User: The target is the bacterial biotin carboxyl carrier protein of acetyl-CoA carboxylase.

Target sequence: MSAERADGLVAIEAAVTSVFYRRPSPGDPPFVEEGSQVNEDSVVCLLEIMKCFRSVPAAVKGKVVKIVAQNENYVKKGDVLMLIRPEK

Starting minibinder: FDEMIRRIDEIIDIFDDLIAFMFEIVDENDSEESRRMLQSLIKGRWEYRMLRWEARQAKRRAAQ

Folding the sequences together gives this model.
């Protein structure tokens, strides 16, 4: 779930309480880094709940400004995962 | 290799169950300790998922 903030950044938020992953497997590079350019359909992380992994798209075109959540950590519904500067 | 991979899968299934259980505990009783326990289980499962991947690669090489 994403939400536009007062500072113009879009927050990618955890849609459900889950486990956050920055990469598809331990041997792979992260989906994105701070500074990465993304499109609406770019996968930026995985969320795991109840043995299921779900790819999370950026849902906006822009640049990743900050990755707030830490890899392999529990996140609650509504927690900010990362911040994206949207491109208009 | 098949038997080893099957054993690793069983261990991962146990971790999946423990993680799901611990996830419920964190959701009901959120604390630093419960979060650390959940994270520890996730790390443990990840290690076995890596071992499974390595075992699968070894099996593929042996089949060449």
């Amino acid at each position: 779930m994403s939400a536009e903030r007062a500072d113009g950044l879009v927050a990618i938020e955890a849609a459900v309480t889950s486990v956050f992953y920055r990469r598809p497997s331990p041997g792979d590079p992260p989906f994105v880094e701070e500074g990465s350019q993304v499109n609406e359909d770019s996968v930026v992380c995985l969320l795991e709940i109840m043995k299921c992994f779900r790819s999370v798209p950026a849902a906006v075109k822009g640049k990743v400004v900050k990755i707030v959540a830490q890899n392999e950590n529990y996140v609650k519904k509504g927690d900010v995962l990362m911040l994206i500067r949207p491109e208009k | 290799f098949d038997e080893m991979i099957r054993r690793i899968d069983e261990i991962i299934d146990i971790f999946d169950d423990l993680i799901a259980f611990m996830f419920e505990i964190v959701d009901e009783n959120d604390s630093e300790e419960s979060r650390r326990m959940l994270q520890s289980l996730i790390k443990g499962r990840w290690e076995y998922r890596m071992l499974r991947w390595e075992a699968r690669q070894a099996k593929r090489r042996a089949a060449q």

Advisor: All structures and binding changes here come from a computational model judging predicted interfaces, not from measurement.

User: What does the mutation D27I do in the binder's first helix?

Advisor: It leaves the design about as likely to bind, by the model. An acid becomes a branched hydrophobic residue, but neither version has a reliable placement on the target, so there are no contacts to compare. The start remains the running best.

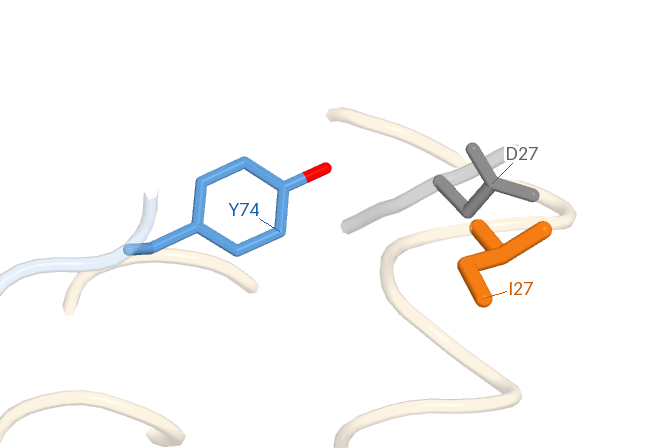
D27I with target Y74, showing the old side chain in gray, the new one in orange and target residues in blue. The close-ups each come from a single predicted structure, whose polar contacts are dashed; the discussion ignores those that don't recur across predictions.

User: What about D17S in helix 1, D30V in the loop and L38I in helix 2?

Advisor: The model rates this design less likely to bind. Two negative charges go, and isoleucine brings branching closer to the backbone. With the docking still uncertain, contacts cannot explain the decline.

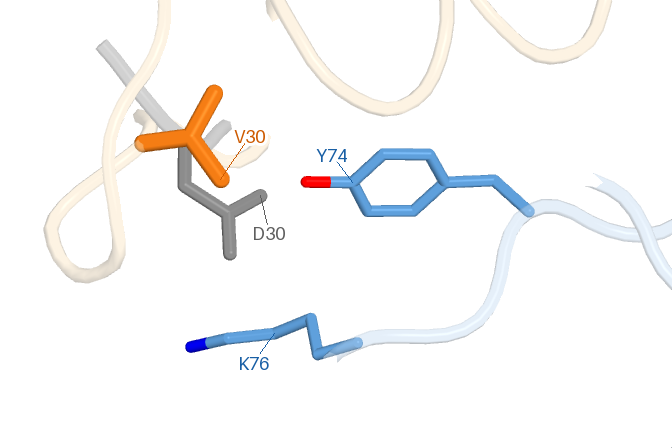
D30V, shown with target Y74 and K76.

User: And V26I in helix 1 with R49I in helix 2?

Advisor: Binding is predicted to be less likely. V26I adds one carbon, while R49I trades a long, positive side chain for a hydrophobic one. No dependable complex emerges to show which matters.

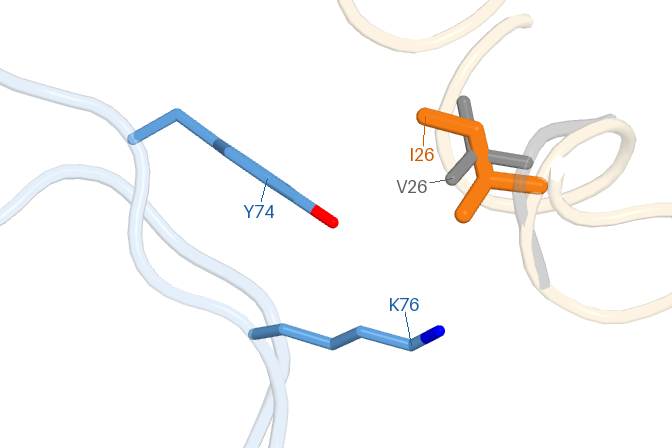
V26I with target Y74 and K76, the old binder laid onto the new pose.

User: How do R35G and R45A, both in helix 2, fare?

Advisor: They make binding less likely, by the model. Two arginines disappear, and glycine tends to loosen a helix. That may contribute, though there is no trustworthy interface to check it against.

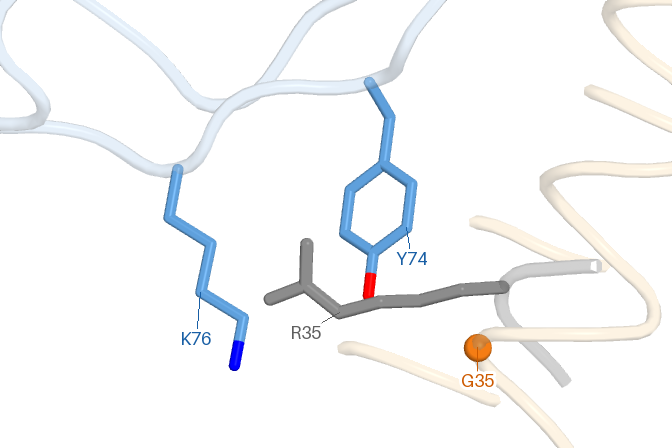
R35G, shown with target Y74 and K76.

User: What happens with F23Y in helix 1 and R35Q in helix 2?

Advisor: This pair is also computed to be less likely to bind. Tyrosine adds a hydroxyl to the ring, and glutamine stays polar without arginine's charge. The binder's position remains unresolved.

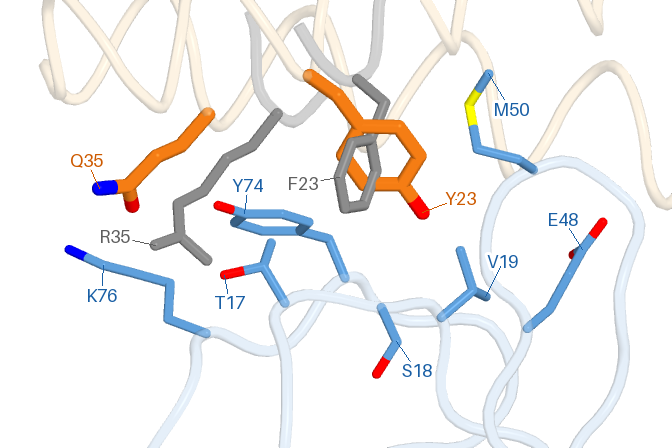
F23Y and R35Q, with target residues including T17, S18, V19 and Y74.

User: Suppose a trial combines F23I in helix 1, D30N in the loop and I42W in helix 2?

Advisor: The modelled likelihood of binding falls. One helix loses an aromatic ring, the other gains a larger one, and the loop loses a charge. Without a settled complex, their effects cannot be separated.

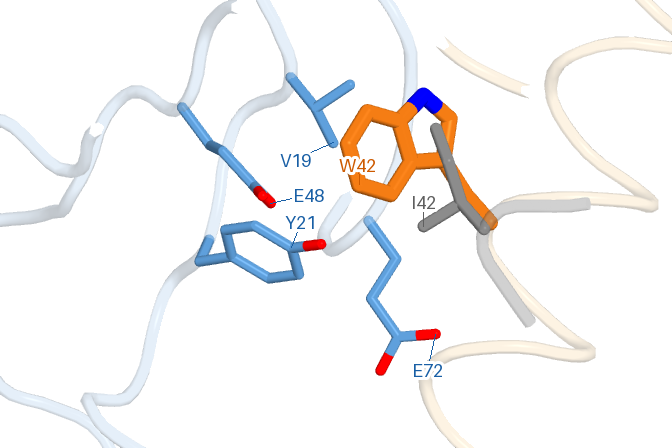
I42W, shown with target V19, Y21, E48 and E72.

User: What does D16S do alone in helix 1?

Advisor: Predicted binding is essentially unchanged. A small, neutral hydroxyl side chain replaces the acid, but the binder still finds no convincing seat, and the mutation is not kept.

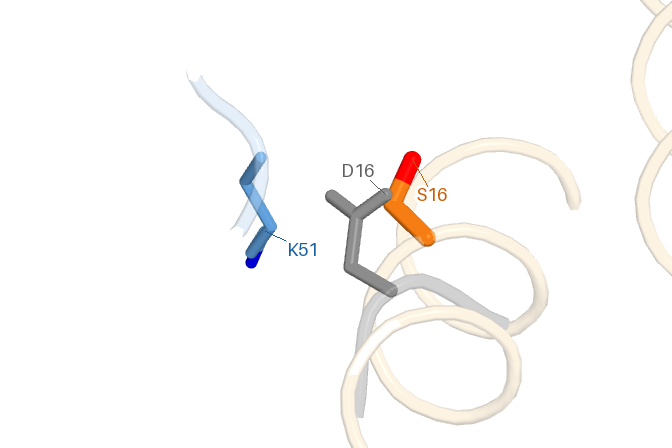
D16S, shown with target K51.

User: And D16Y and F23Q in helix 1, with W46L in helix 2?

Advisor: That design is less likely to bind, according to the model. Position 16 becomes aromatic, 23 turns polar, and 46 shrinks while staying hydrophobic. No reliable contacts account for the result.

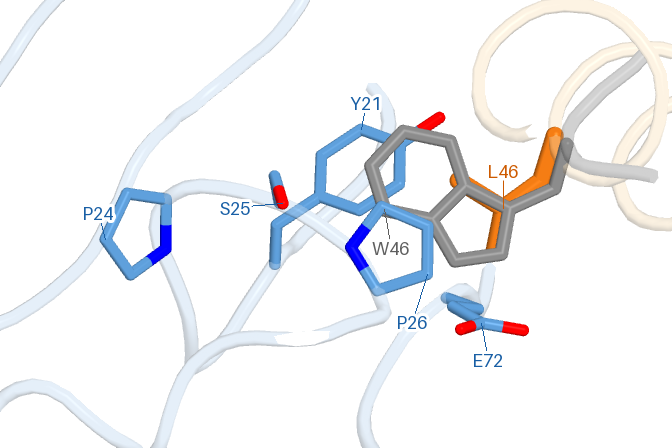
W46L, with target residues including Y21, P26 and E72.

User: How about D16T in helix 1, plus R45H and W46Y in helix 2?

Advisor: Binding comes out less likely in the prediction. Threonine removes an acid, histidine lacks arginine's reach and steady charge, and tyrosine is smaller than tryptophan. The placement is too uncertain to say more.

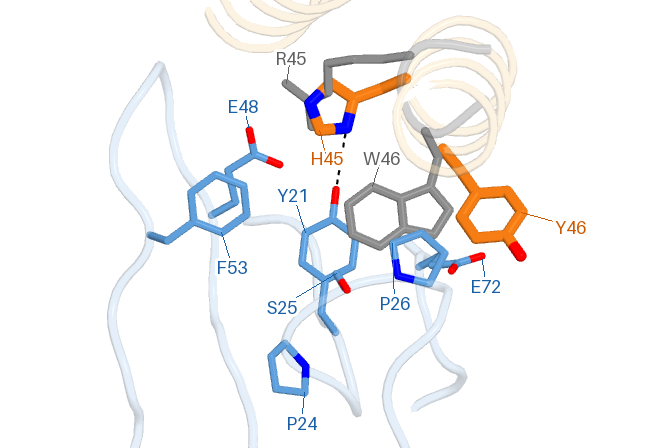
W46Y and R45H, with target residues including Y21, E48, F53 and E72.

User: What follows from D17T in helix 1 and Q39K in helix 2?

Advisor: The model sees about the same chance of binding. Both mutations shift the binder's charge in the positive direction, yet no defined interface appears.

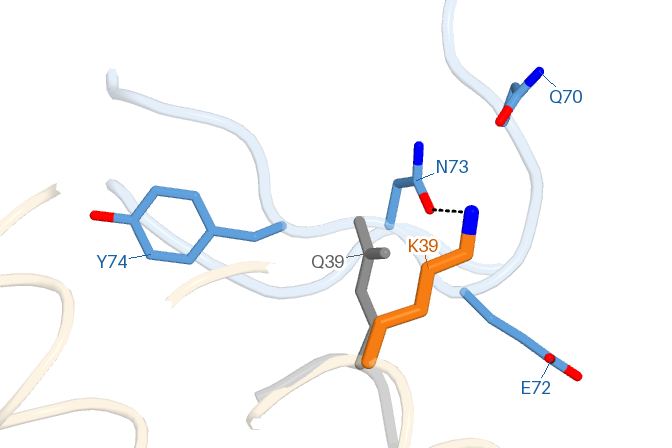
Q39K, shown with target Q70, E72, N73 and Y74.

User: And D16F with V26I, both in helix 1?

Advisor: The pair is less likely to bind, by the model. Both add hydrophobic bulk without establishing a clear docking site. The starting sequence is still the running best.

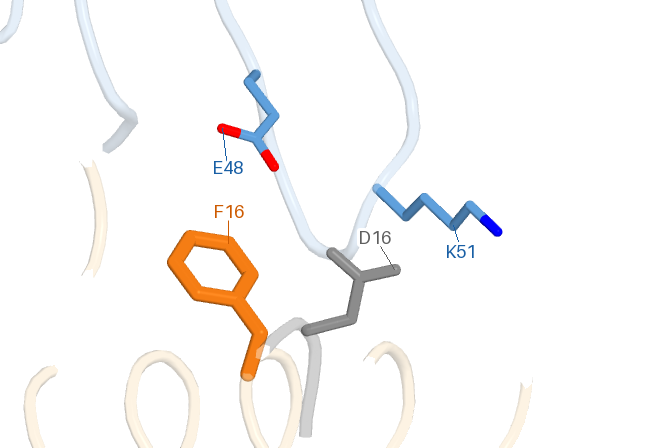
D16F, shown with target E48 and K51.

User: What about F23I in helix 1 with W46H in helix 2?

Advisor: This design is far more likely to bind, by the model, and has a credible placement where the start has none. Binder I23 rests against target T17 and S18, while binder H46 lies against target E72 and hydrogen bonds to it.

The smaller side chains may let both helices sit closer, with histidine offering a compact donor to the target's carboxylate. Neither mutation is tested alone, and F23I also appears in an earlier losing combination, so the credit belongs to the pair. Both enter the running best.

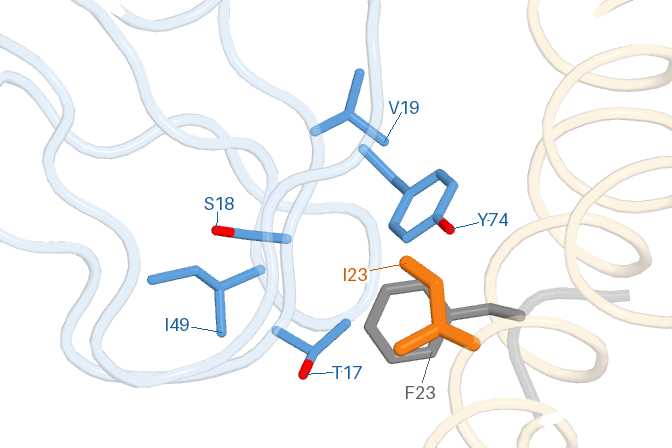
F23I, shown with target T17, S18, V19, I49 and Y74.

User: On that design, what do I19M in helix 1 and Q39V and W53Q in helix 2 do?

Advisor: Binding becomes far less likely in the model, and the defined placement is lost. Beforehand, binder I19 only grazes target V19, and binder W53 leans on target G27. Binder Q39 hydrogen bonds to the backbone of target E72 and Y74, and both touches and hydrogen bonds to target N73.

Valine's side chain cannot make those bonds, so Q39V is a plausible cause, although the trial does not isolate it. All three mutations are dropped.

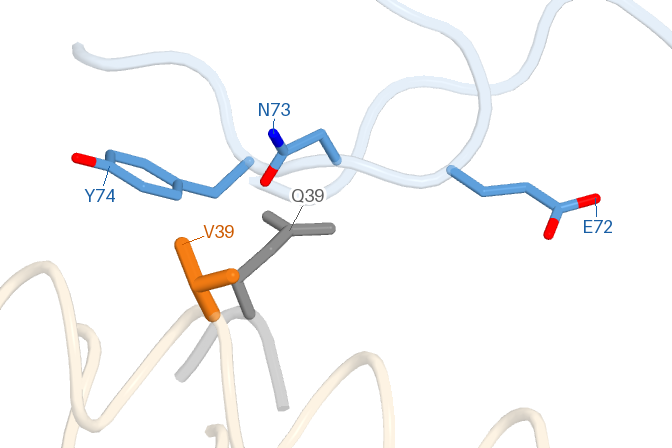
Q39V, shown with target E72, N73 and Y74.

User: What does D16S in helix 1 do in this background?

Advisor: It makes the design more likely to bind, by the model. Binder D16 contacts target K51 but lies near the like-charged target E48. Serine keeps the lysine contact, and binder D13 gains a salt bridge to that same K51.

Relieved repulsion and the new charge pair probably explain the gain. The same mutation makes little difference in the starting design, perhaps because there is no settled interface to improve. D16S joins the running best.

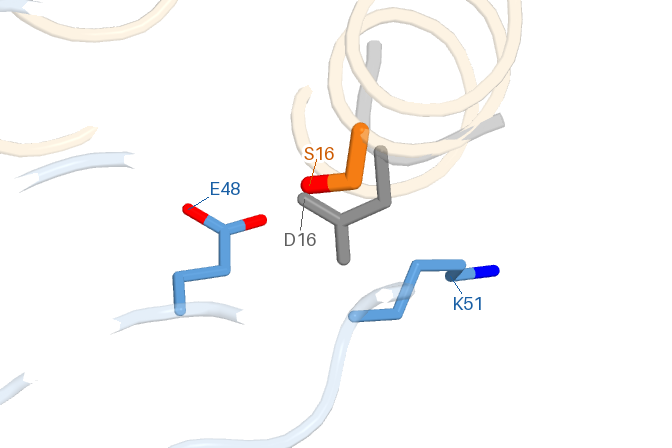
D16S, shown with target E48 and K51.

User: How do I11M in helix 1 and W53Y in helix 2 compare?

Advisor: They leave the design less likely to bind in the prediction. Binder position 11 has no consistent target contact with either side chain, and Y53 meets target G27 as tryptophan does. Elsewhere, binder R49 stops resting against target Y21. That loss may matter, but it cannot be assigned to either mutation, and neither is kept.

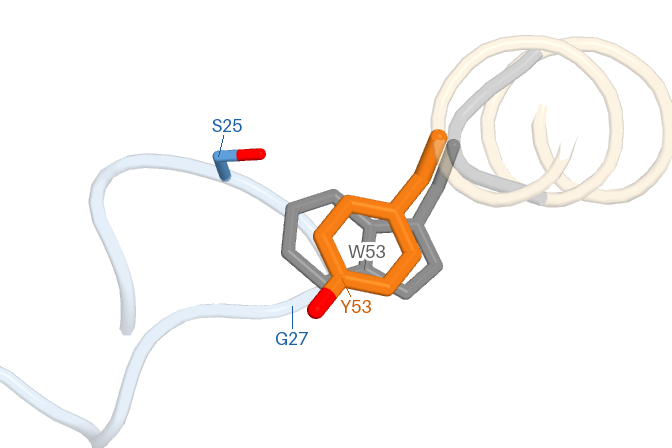
W53Y, shown with target S25 and G27.

User: And S40A, E47P and W53Y, all in helix 2?

Advisor: The model finds this combination more likely to bind. Where binder W53 touches only target G27, Y53 now lies along S25, P26 and G27 of that loop, whose proline ring and open glycine backbone can suit an aromatic face. Binder positions 40 and 47 make no lasting target contact before or after.

Since W53Y also features in the preceding decline, tyrosine alone is not an established benefit. Alanine favors helices and proline often bends them, so the accompanying mutations might reposition the ring. All three pass into the running best.

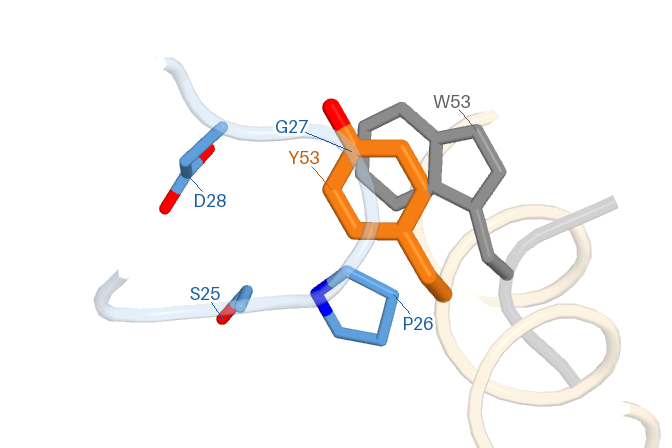
W53Y, shown with target S25, P26, G27 and D28.

User: What about E24L in helix 1, with H46N and M50W in helix 2?

Advisor: The predicted chance of binding stays about level. Binder L24 settles against target M50, which E24 only brushes. Binder N46 preserves histidine's contact and hydrogen bond with target E72, and binder W50 reaches target G27 as well as the P26 that methionine touches.

However, binder Q39 loses its backbone hydrogen bonds to target E72 and Y74 and its packing against N73. The gains and losses may cancel, and the running best is unchanged.

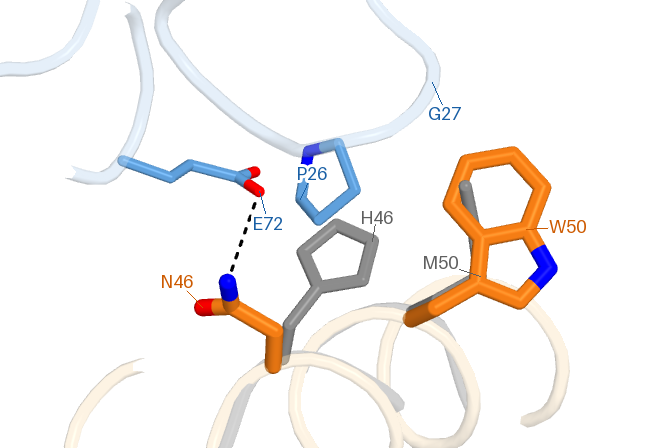
M50W and H46N, shown with target P26, G27 and E72.

User: Which design is best overall, and what does this target want?

Advisor: The best carries D16S, F23I, S40A, W46H, E47P and W53Y. By the model, it is far more likely to bind than the start, with a confidently predicted interface.

Final sequence: FDEMIRRIDEIIDIFSDLIAFMIEIVDENDSEESRRMLQALIKGRHPYRMLRYEARQAKRRAAQ

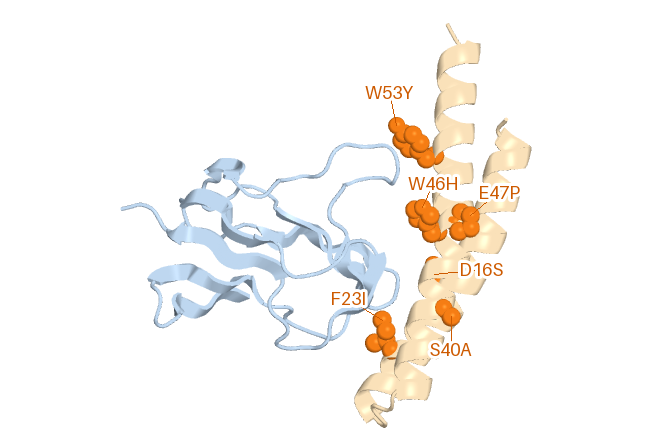
The whole final complex, with the target pale blue, the binder pale orange and side chains that differ from the start as orange spheres.

The predictions favor hydrogen-bonding side chains facing the target's E72 to Y74 strand: glutamine at binder position 39 and a compact donor at 46, either histidine or possibly asparagine. Around them, binder R35, L38 and I42 cover target Y74. Binder R45 and R49 form salt bridges with target E48 and E72, respectively, while binder M50 and Y53 meet the target loop around P26.

On helix 1, they favor aliphatic I23 against target T17 and S18, small, neutral S16 near target E48, and acidic D13 and D17 paired with target K51. Binder D27 hydrogen bonds to target T17, and the binder's loop residue D30 pairs with target K76. Most of these roles rest on modelled contacts rather than isolated mutations.

The predictions argue against placing an acid beside target E48, and against changes that sacrifice binder Q39's hydrogen bonds or binder R49's contact with target Y21.